# Reshaping a minibinder against a tropinone reductase-like protein

The surface this binder covers is a patchwork of strands, helices and loops, with hydrophobic stretches bordered by charged side chains. It belongs to a tropinone reductase-like protein from the BOP clade, possibly just one domain of it. The 69-residue minibinder meets it with two strands and its second helix.

Target sequence: MAVAGCGSREERWSLAGATALVTGGSKGIGHAIVEELAGFGARVHTCSRNAAELEECRRLWEEKNLRVTVSVCDVLVRAQREKLMETVRQTFDGKLDILVDSEYMKQENSKTLLGRSGKPVEIASAVSFLCMPAASYITGQVICIDGGRTISS

Starting binder: QSGFLLIAYRKGGDKPIVIRLPEDDDDEDDEEKIEKFLEKIQEKLREHLKNQLSAYLAIFDLIEEYEKQ

Here is the predicted structure of the unmutated complex.
Amino acid sequence: MAVAGCGSREERWSLAGATALVTGGSKGIGHAIVEELAGFGARVHTCSRNAAELEECRRLWEEKNLRVTVSVCDVLVRAQREKLMETVRQTFDGKLDILVDSEYMKQENSKTLLGRSGKPVEIASAVSFLCMPAASYITGQVICIDGGRTISS
Amino acid sequence: QSGFLLIAYRKGGDKPIVIRLPEDDDDEDDEEKIEKFLEKIQEKLREHLKNQLSAYLAIFDLIEEYEKQ
């Protein structure tokens, strides 16, 4: 009955029903993003090159009742990313709402975040908000998240 | 050095959001490169409106190109 009220506070601050692909989700910021999106109700598919890490994550996510599927993929290899997208098409019945690419931030960004007091979950919180209906007017932007605006060299 | 996250969010339009984790450096060259990259992604999303998955594949092509610079 009244559940169909679009735009309710609960609906605007939720990812229920959304489908997401997060590349690089087996560790670091990508892992935190997968957990945050799934924790707000999204169905998430993720990938990484490390099969053992991915399977460990999958088991832990299943234990937390998070809806996450995984596949092994090096997204810098065209044939592999093409196969990834076909898997995503099948998994989400052709509908992918959210794409987060975190593979580009591999070693360097993980070290920077840990060394600058930023935590992966703090980045993931911003990402999850930006994917929600509550942030629907924020688009086409470059957003800097640096944990304090302190100038240091 | 510093990196970014790309969010393609479809509600309210198919325009990406880039999240940067840089120092407070106003390196005009880096910022200009990111803005041009964002514009190219927006064009690919616009060109592929009826097939989101082909748009995302084109975006991965742009990401690969950007990383080679």

All structures and effects here are computed, and none has been confirmed by experiment. Each step changes the current lead, the best design so far, and is compared with it. Changed residues always belong to the binder.

## The loop after the second strand, and the second helix

The first step puts isoleucine in place of Leu21, and predicted affinity stays about level. In this loop, leucine touches the target's Met105 and Ile123, while isoleucine keeps only Met105. The contact with Ile123 seems dispensable, and the starting design remains the lead.

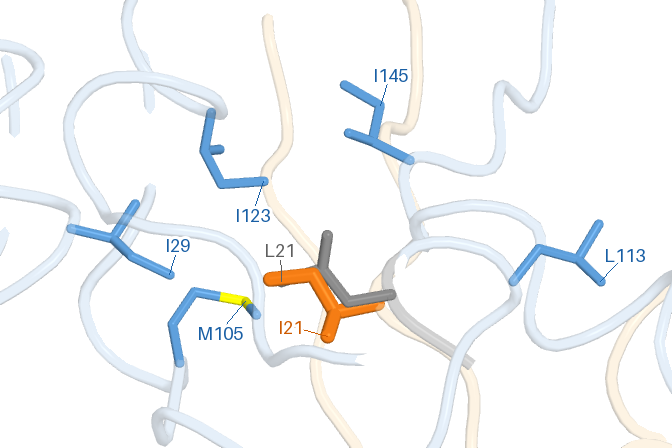
Isoleucine (orange) in place of Leu21 (gray), with target residues in blue, including Met105 and Ile123. In every panel, a dashed line is a polar contact in that particular model; the discussion ignores those that don't recur across predictions.

Methionine in place of Tyr56, with leucine in place of Asp61, is predicted to impair binding. In the lead's second helix, Tyr56 rests against the target's Met85, Leu96 and Leu99, and Asp61 forms salt bridges with its Arg78 and Arg81. The variant cannot be placed reliably, so its contacts are unknown. Losing the ring, the charge or both could be responsible.

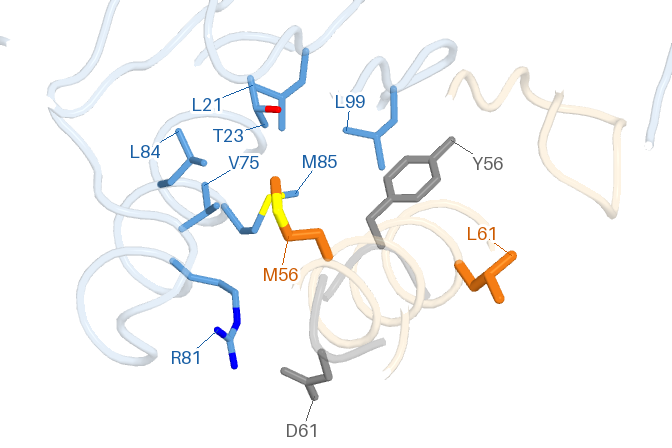
Methionine in place of Tyr56 and leucine in place of Asp61, near the target's Arg81, Met85 and Leu99.

## The first strand and nearby loops

With valine in place of Tyr9 and aspartate in place of Asn51, predicted affinity rises. Tyrosine only grazes the target's Asp97, Ile98 and Cys131, whereas the compact, strand-friendly valine settles against Ile98 and Cys131. Loop position 51 makes no lasting contact in either form. Valine is the likelier contributor, though its effect is not isolated, and both changes enter the lead.

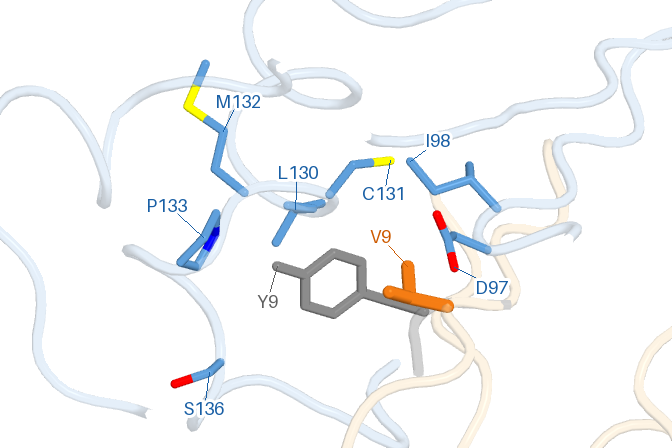
Valine in place of Tyr9, beside the target's Asp97, Ile98 and Cys131.

Glutamine in place of Phe4 and arginine in place of Leu21 have a roughly neutral predicted effect. Position 4, in the opening loop, stays at the fringe. Arg21 gives up the target's Ile123 for a salt bridge with Glu108, and the binder shifts so that its Leu6 replaces Leu5 against the target's Ser102 and Met105. Gains and losses may cancel, and the lead stands.

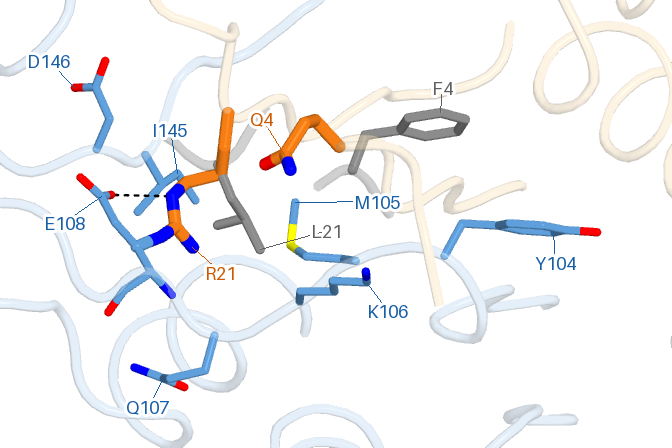
Arginine in place of Leu21 and glutamine in place of Phe4, near the target's Tyr104, Met105 and Glu108.

The predicted effect of isoleucine in place of Ala8, together with glycine in place of Glu23, is positive. Ala8 pairs through its backbone with the target's Leu99, but Ile8 lies against Val127 and Leu130, a hydrophobic patch suited to a branched side chain. The binder's Leu6 also takes over contacts from Leu5, suggesting that the strand has slid by one residue. Loop position 23 keeps its backbone hydrogen bond to the target's Arg149. Both changes are carried forward.

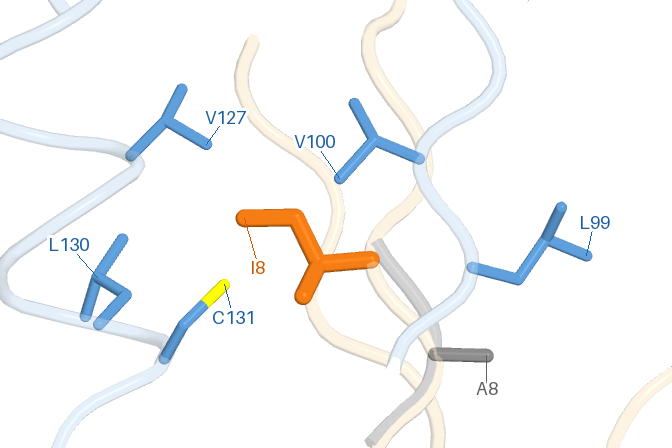
Isoleucine in place of Ala8, with the target's Leu99, Val127 and Leu130.

Predicted affinity falls with arginine in place of Ile7 and asparagine in place of Asp61. Ile7 pairs with the backbone of the target's Asp101, while Arg7 instead reaches the backbone of Leu130 and Ile138 and touches Cys131. Asn61 still hydrogen-bonds to the target's Arg78 and Arg81, but lacks the complementary charge. Either disturbed strand pairing or weaker attraction could explain the decline, and neither change is kept.

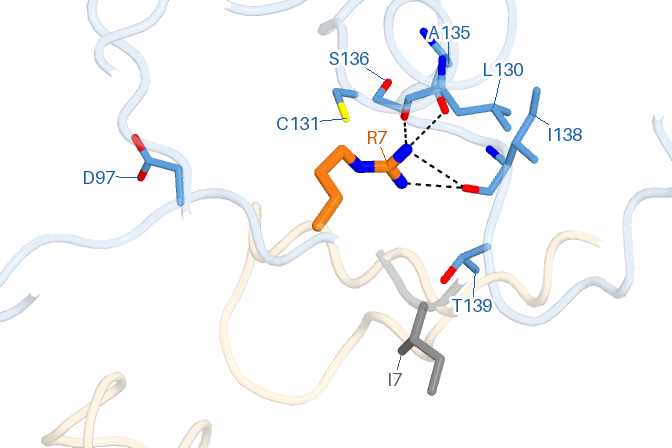
Arginine in place of Ile7, with the old binder overlaid on the new pose, near the target's Leu130, Cys131 and Ile138.

Asparagine in place of Phe4, on its own, is predicted to improve binding. The ring's contacts with the target's Met105 and Lys106 disappear, and asparagine makes no persistent ones. However, the binder's Gly3 gains a backbone hydrogen bond with the target's Lys106, and Pro22 meets the target's Arg149. A smaller, polar residue may let the loop settle more comfortably. This becomes the current lead.

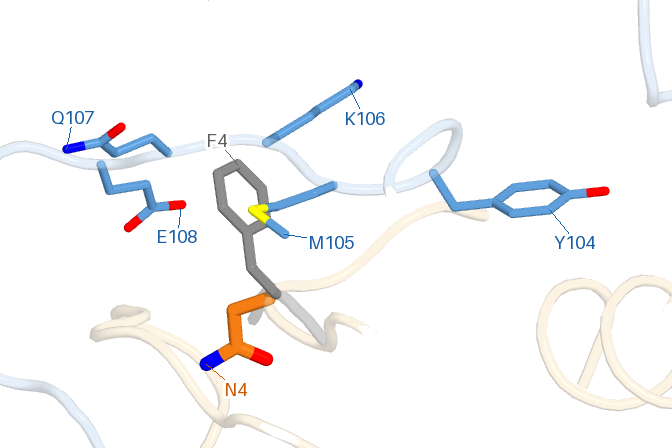
Asparagine in place of Phe4, alongside the target's Met105 and Lys106.

Methionine in place of Pro22 and tryptophan in place of Ile34 have a negative predicted effect. Proline sits against the target's Asp146 and Arg149, whereas methionine meets Glu108. In the first helix, Ile34 brushes the target's Val142, and tryptophan finds no stable partner. Proline's rigidity may help position its loop, although the bulky tryptophan could share the blame. The lead is unchanged.

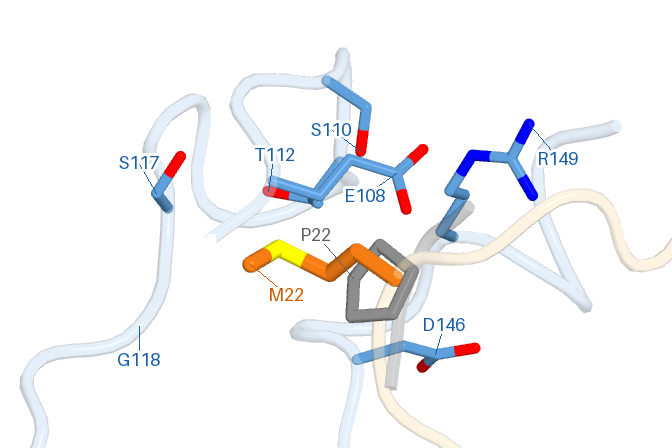
Methionine in place of Pro22, among the target's Glu108, Asp146 and Arg149.

## Along the second helix and the adjoining surface

Predicted affinity falls sharply with glutamate in place of Leu5 and tryptophan in place of Ile63. First-strand position 5 has only glancing contacts before and after. Ile63 touches the target's Asp101 and Tyr104, but tryptophan keeps only Tyr104, and the binder's Leu6 loses the target's Ile33. These modest differences hardly explain so large a drop, though a new negative charge near the target's Asp101 might contribute. The pair is discarded.

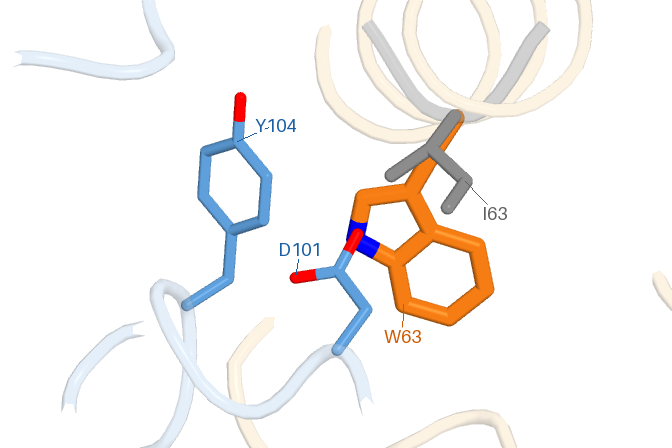
Tryptophan in place of Ile63, next to the target's Asp101 and Tyr104.

Arginine in place of Gln52, plus alanine in place of Glu67, leaves predicted affinity about where it was. Both sit in the second helix. Position 52 still skims the target's Leu96, and alanine touches Tyr104 as glutamate does. That contact apparently needs neither length nor charge, and the lead stays as it is.

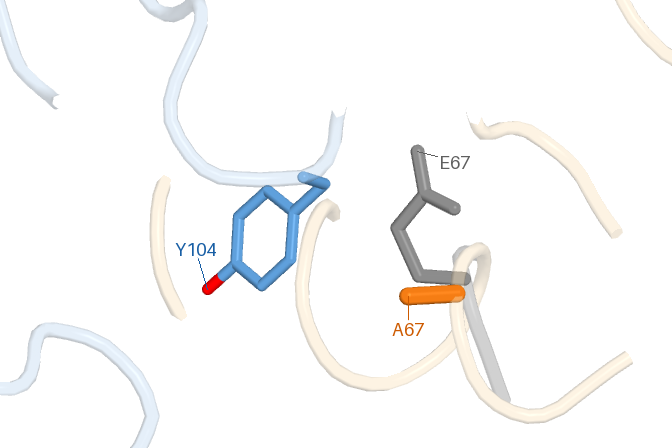
Alanine in place of Glu67, beside the target's Tyr104.

When alanine in place of Glu67 comes with isoleucine in place of Leu57, the predicted effect is negative. Ala67 again touches the target's Tyr104. Leu57 spans the target's Arg81, Glu82 and Met85, but isoleucine reaches only Met85, which the binder's Leu53 and Tyr56 both lose. Since Ala67 seemed tolerated before, suspicion falls on isoleucine, whose branching near the backbone suits a helix less well. Leu57 and Glu67 remain.

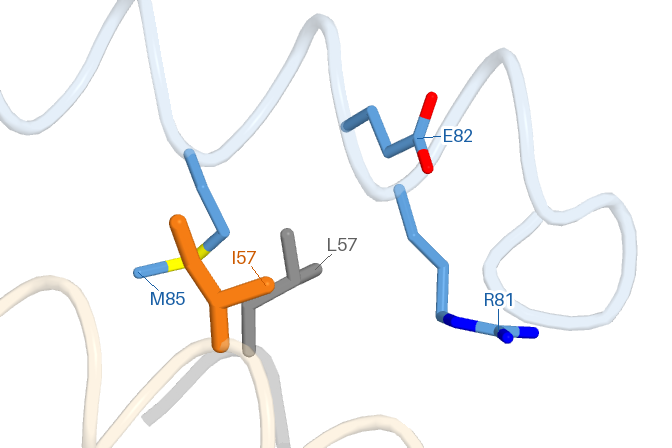
Isoleucine in place of Leu57, facing the target's Arg81, Glu82 and Met85.

Asparagine in place of Leu21 and valine in place of Leu53 are together predicted to improve binding. Asn21 leaves the target's Met105 and Ile123 for Glu108 and Asp146, and hydrogen-bonds to Arg149. Val53 keeps the target's Met85 and Arg89 while letting go of Gly94 and Leu96. The binder's Pro22 also gains a backbone hydrogen bond to the target's Arg149. A short polar residue may fit this charged rim better than isoleucine or arginine, but valine could contribute too. Both join the lead.

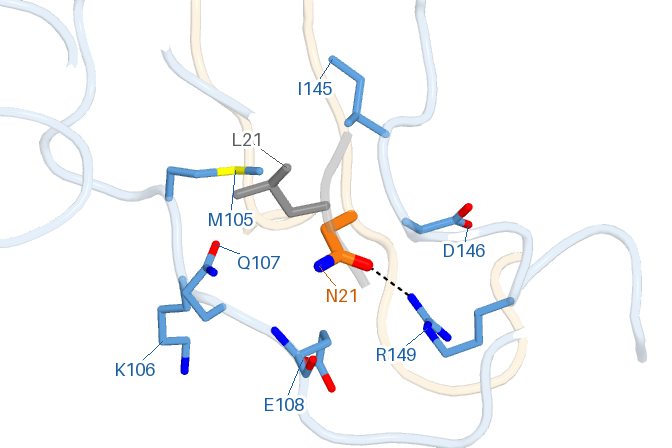
Asparagine in place of Leu21, near the target's Glu108, Asp146 and Arg149.

Predicted affinity hardly moves with arginine in place of Gln52 and methionine in place of Phe60. This time Arg52 hydrogen-bonds to the backbone of the target's Leu96. Met60 keeps the target's Arg81 and Met85, exchanging its Leu21, Thr23 and Leu99 for Val75. A flexible hydrophobic side chain seems an adequate substitute for the ring, at least alongside Arg52. Neither is adopted.

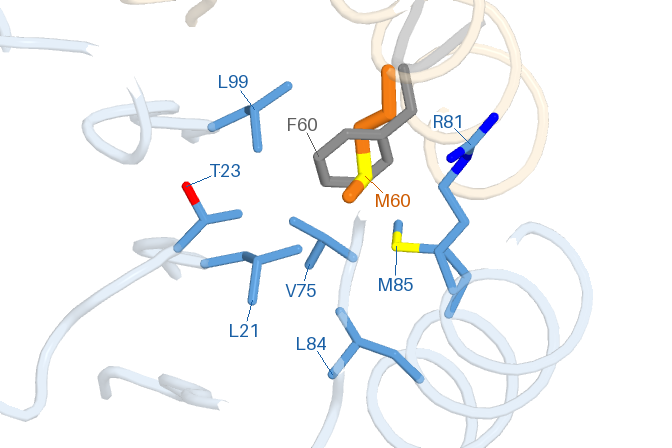
Methionine in place of Phe60, with the target's Leu21, Val75, Arg81 and Met85.

## The paired strands and their neighbors

Valine in place of Leu5 with proline in place of Leu6 has a strongly negative predicted effect. Position 5 remains marginal. Leu6, however, nestles among the target's Val100, Ser102, Met105 and Val127, while proline merely grazes Asp101 and Ile123. Proline also lacks a backbone amide hydrogen and distorts strands, making it the likelier cause. The lead keeps both leucines.

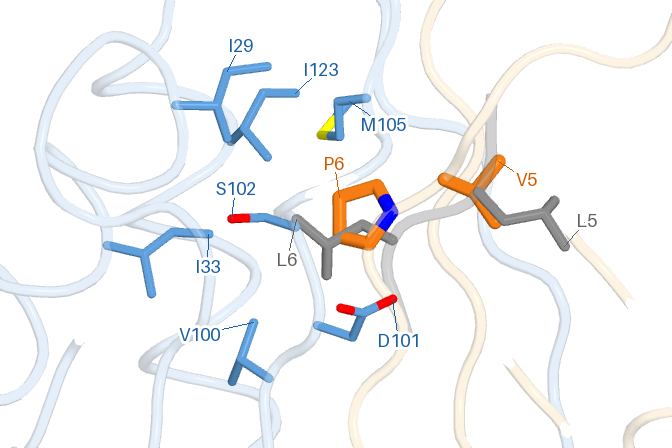
Proline in place of Leu6 and valine in place of Leu5, near the target's Val100, Ser102 and Met105.

Tyrosine in place of Arg20 and valine in place of Pro22 are predicted to impair binding severely. In the second strand, Arg20 touches the target's Val142 and pairs with the backbone of Ile143 and Ile145, while Pro22 meets Cys144, Arg149 and Thr150. In the variant the binder shifts, leaving Tyr20 against the target's Asp101 and Val22 just brushing Val142. The lost strand pairing probably matters, whichever change triggers it, and both are dropped.

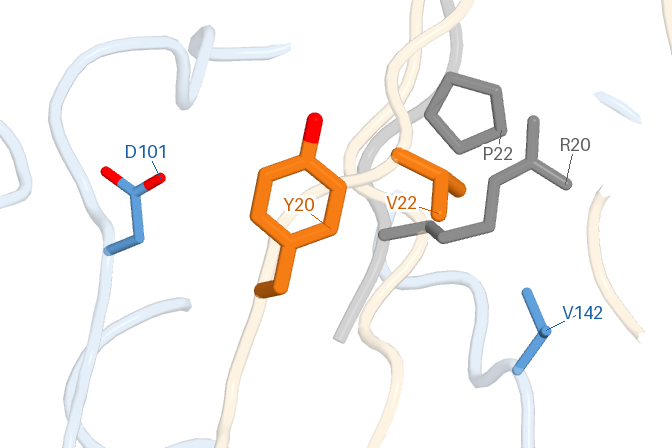
Tyrosine in place of Arg20 and valine in place of Pro22, with the old binder overlaid on the new pose, by the target's Asp101 and Val142.

Putting tyrosine back in place of Val9, with arginine in place of Gln52, makes predicted affinity fall. Both residues at position 9 touch the target's Leu99 and pair with its backbone, and position 52 stays peripheral. The binder's Tyr56 loses the target's Ile98, but otherwise the contacts explain little. The result fits the earlier hint that position 9 prefers valine, which the lead retains.

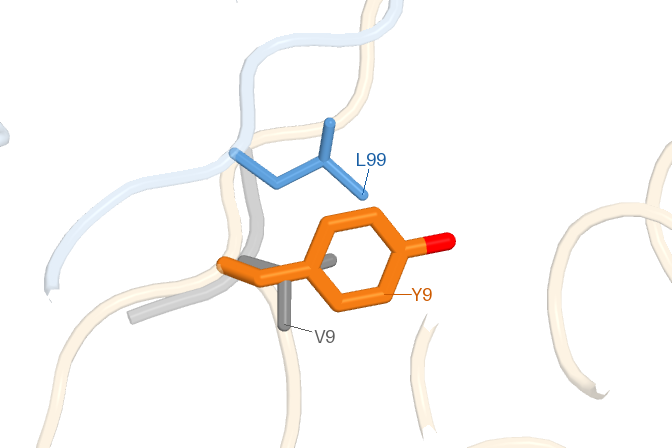
Tyrosine in place of Val9, against the target's Leu99.

The next step places phenylalanine in place of Asn4, methionine in place of Ile8 and phenylalanine in place of Tyr56, and the predicted effect is negative. Phe4 trades contact with the target's Lys106 for Tyr104 and backbone bonds to Tyr104 and Met105. Met8 leaves the target's Val127 and Leu130 to pair with Leu99, and the binder's Leu5 takes over from Leu6, as though the strand has slid back. Phe56 keeps its hydrophobic contacts but, lacking a hydroxyl, loses the bond to the backbone of the target's Asp97. Any of these could contribute, and none is kept.

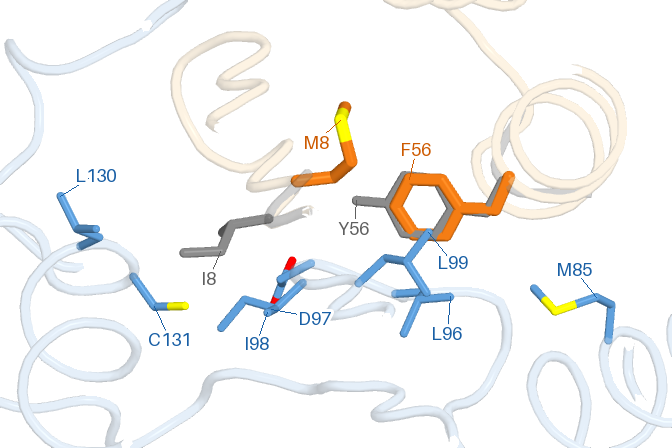
Phenylalanine in place of Tyr56 and methionine in place of Ile8, with the target's Asp97, Leu99 and Leu130.

With isoleucine in place of Arg20 and glutamate in place of Asp61, predicted affinity falls steeply. Glu61 preserves the salt bridges to the target's Arg78 and Arg81. Ile20, like tyrosine before it, loses the pairing with the target's Ile143 and Ile145 and lands against Asp101 as the binder shifts. The repetition suggests that arginine helps hold this arrangement, even though its hydrogen bonds to the target come from the backbone. The lead is unaltered.

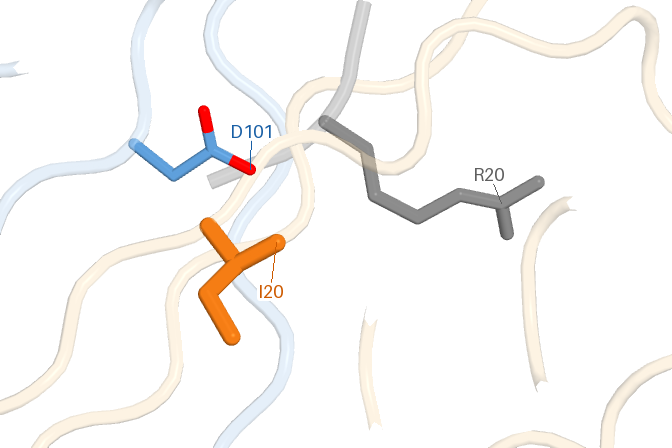
Isoleucine in place of Arg20, with the old binder overlaid on the new pose, beside the target's Asp101.

Valine in place of Ile7, isoleucine in place of Leu38 and arginine in place of Gln52 are jointly predicted to improve binding. Val7 preserves the backbone pairing with the target's Asp101. In the first helix, position 38 moves from grazing the target's Val142 to resting on Gly140, and Ile34 now meets Val142. The binder's Arg10 gains a hydrogen bond to the backbone of the target's Ser136. Arg52 stays at the edge and accompanied no gain earlier, so the hydrophobic changes are the likelier source. All three are kept.

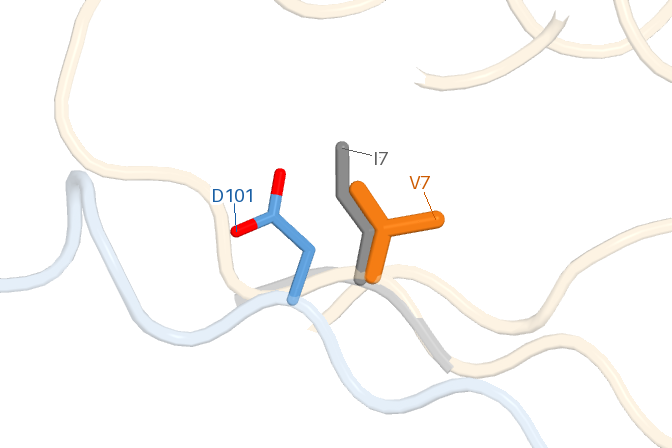
Valine in place of Ile7, next to the target's Asp101.

## The whole interface

This lead is the best design of the run, with a confidently modelled interface and far higher predicted affinity than the start. It carries the changes to Asn4, Val7, Ile8, Val9, Asn21, Gly23, Ile38, Asp51, Arg52 and Val53.

Final binder: QSGNLLVIVRKGGDKPIVIRNPGDDDDEDDEEKIEKFIEKIQEKLREHLKDRVSAYLAIFDLIEEYEKQ

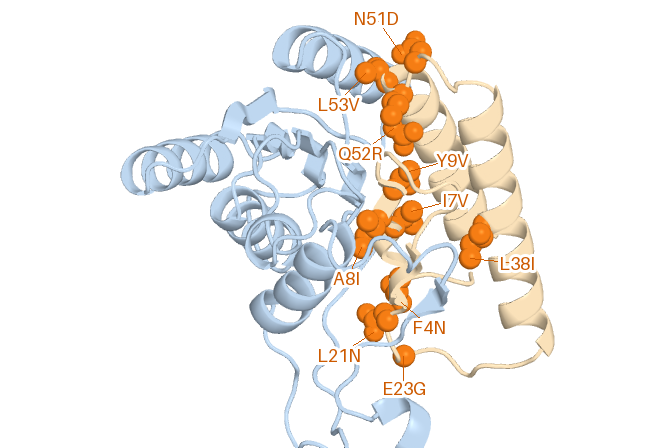
The final complex, with the target in pale blue, the binder in pale orange and side chains that differ from the start as orange spheres.

The predictions favor a binder that pairs with two strand edges of this target, around Leu99 to Asp101 and around Gln141 to Ile143. In the binder's first strand, they favor Leu6 and Ile8 facing the hydrophobic patch around the target's Val127, with compact valines at 7 and 9. The second strand supplies hydrophobic side chains at 17 to 19, followed by Arg20. Small polar residues suit loop positions 4 and 21, with proline at 22.

On the second helix, the favored arrangement sets Val53, Tyr56, Leu57 and a large hydrophobic residue at 60 over the target's Met85 and Leu99 region. The binder's Asp61 and Glu64 complement the target's arginines at 78 and 81, and Asp51 meets its Arg89. Binder positions 52 and 67 appear permissive.

Because most changes come in combination, the cautions are inferences. The predictions disfavor proline in the first strand, arginine at 7, tyrosine at 9, isoleucine at 57, and glutamate at 5 paired with tryptophan at 63. They also argue against replacing Arg20 or Pro22, or removing the negative charge at 61.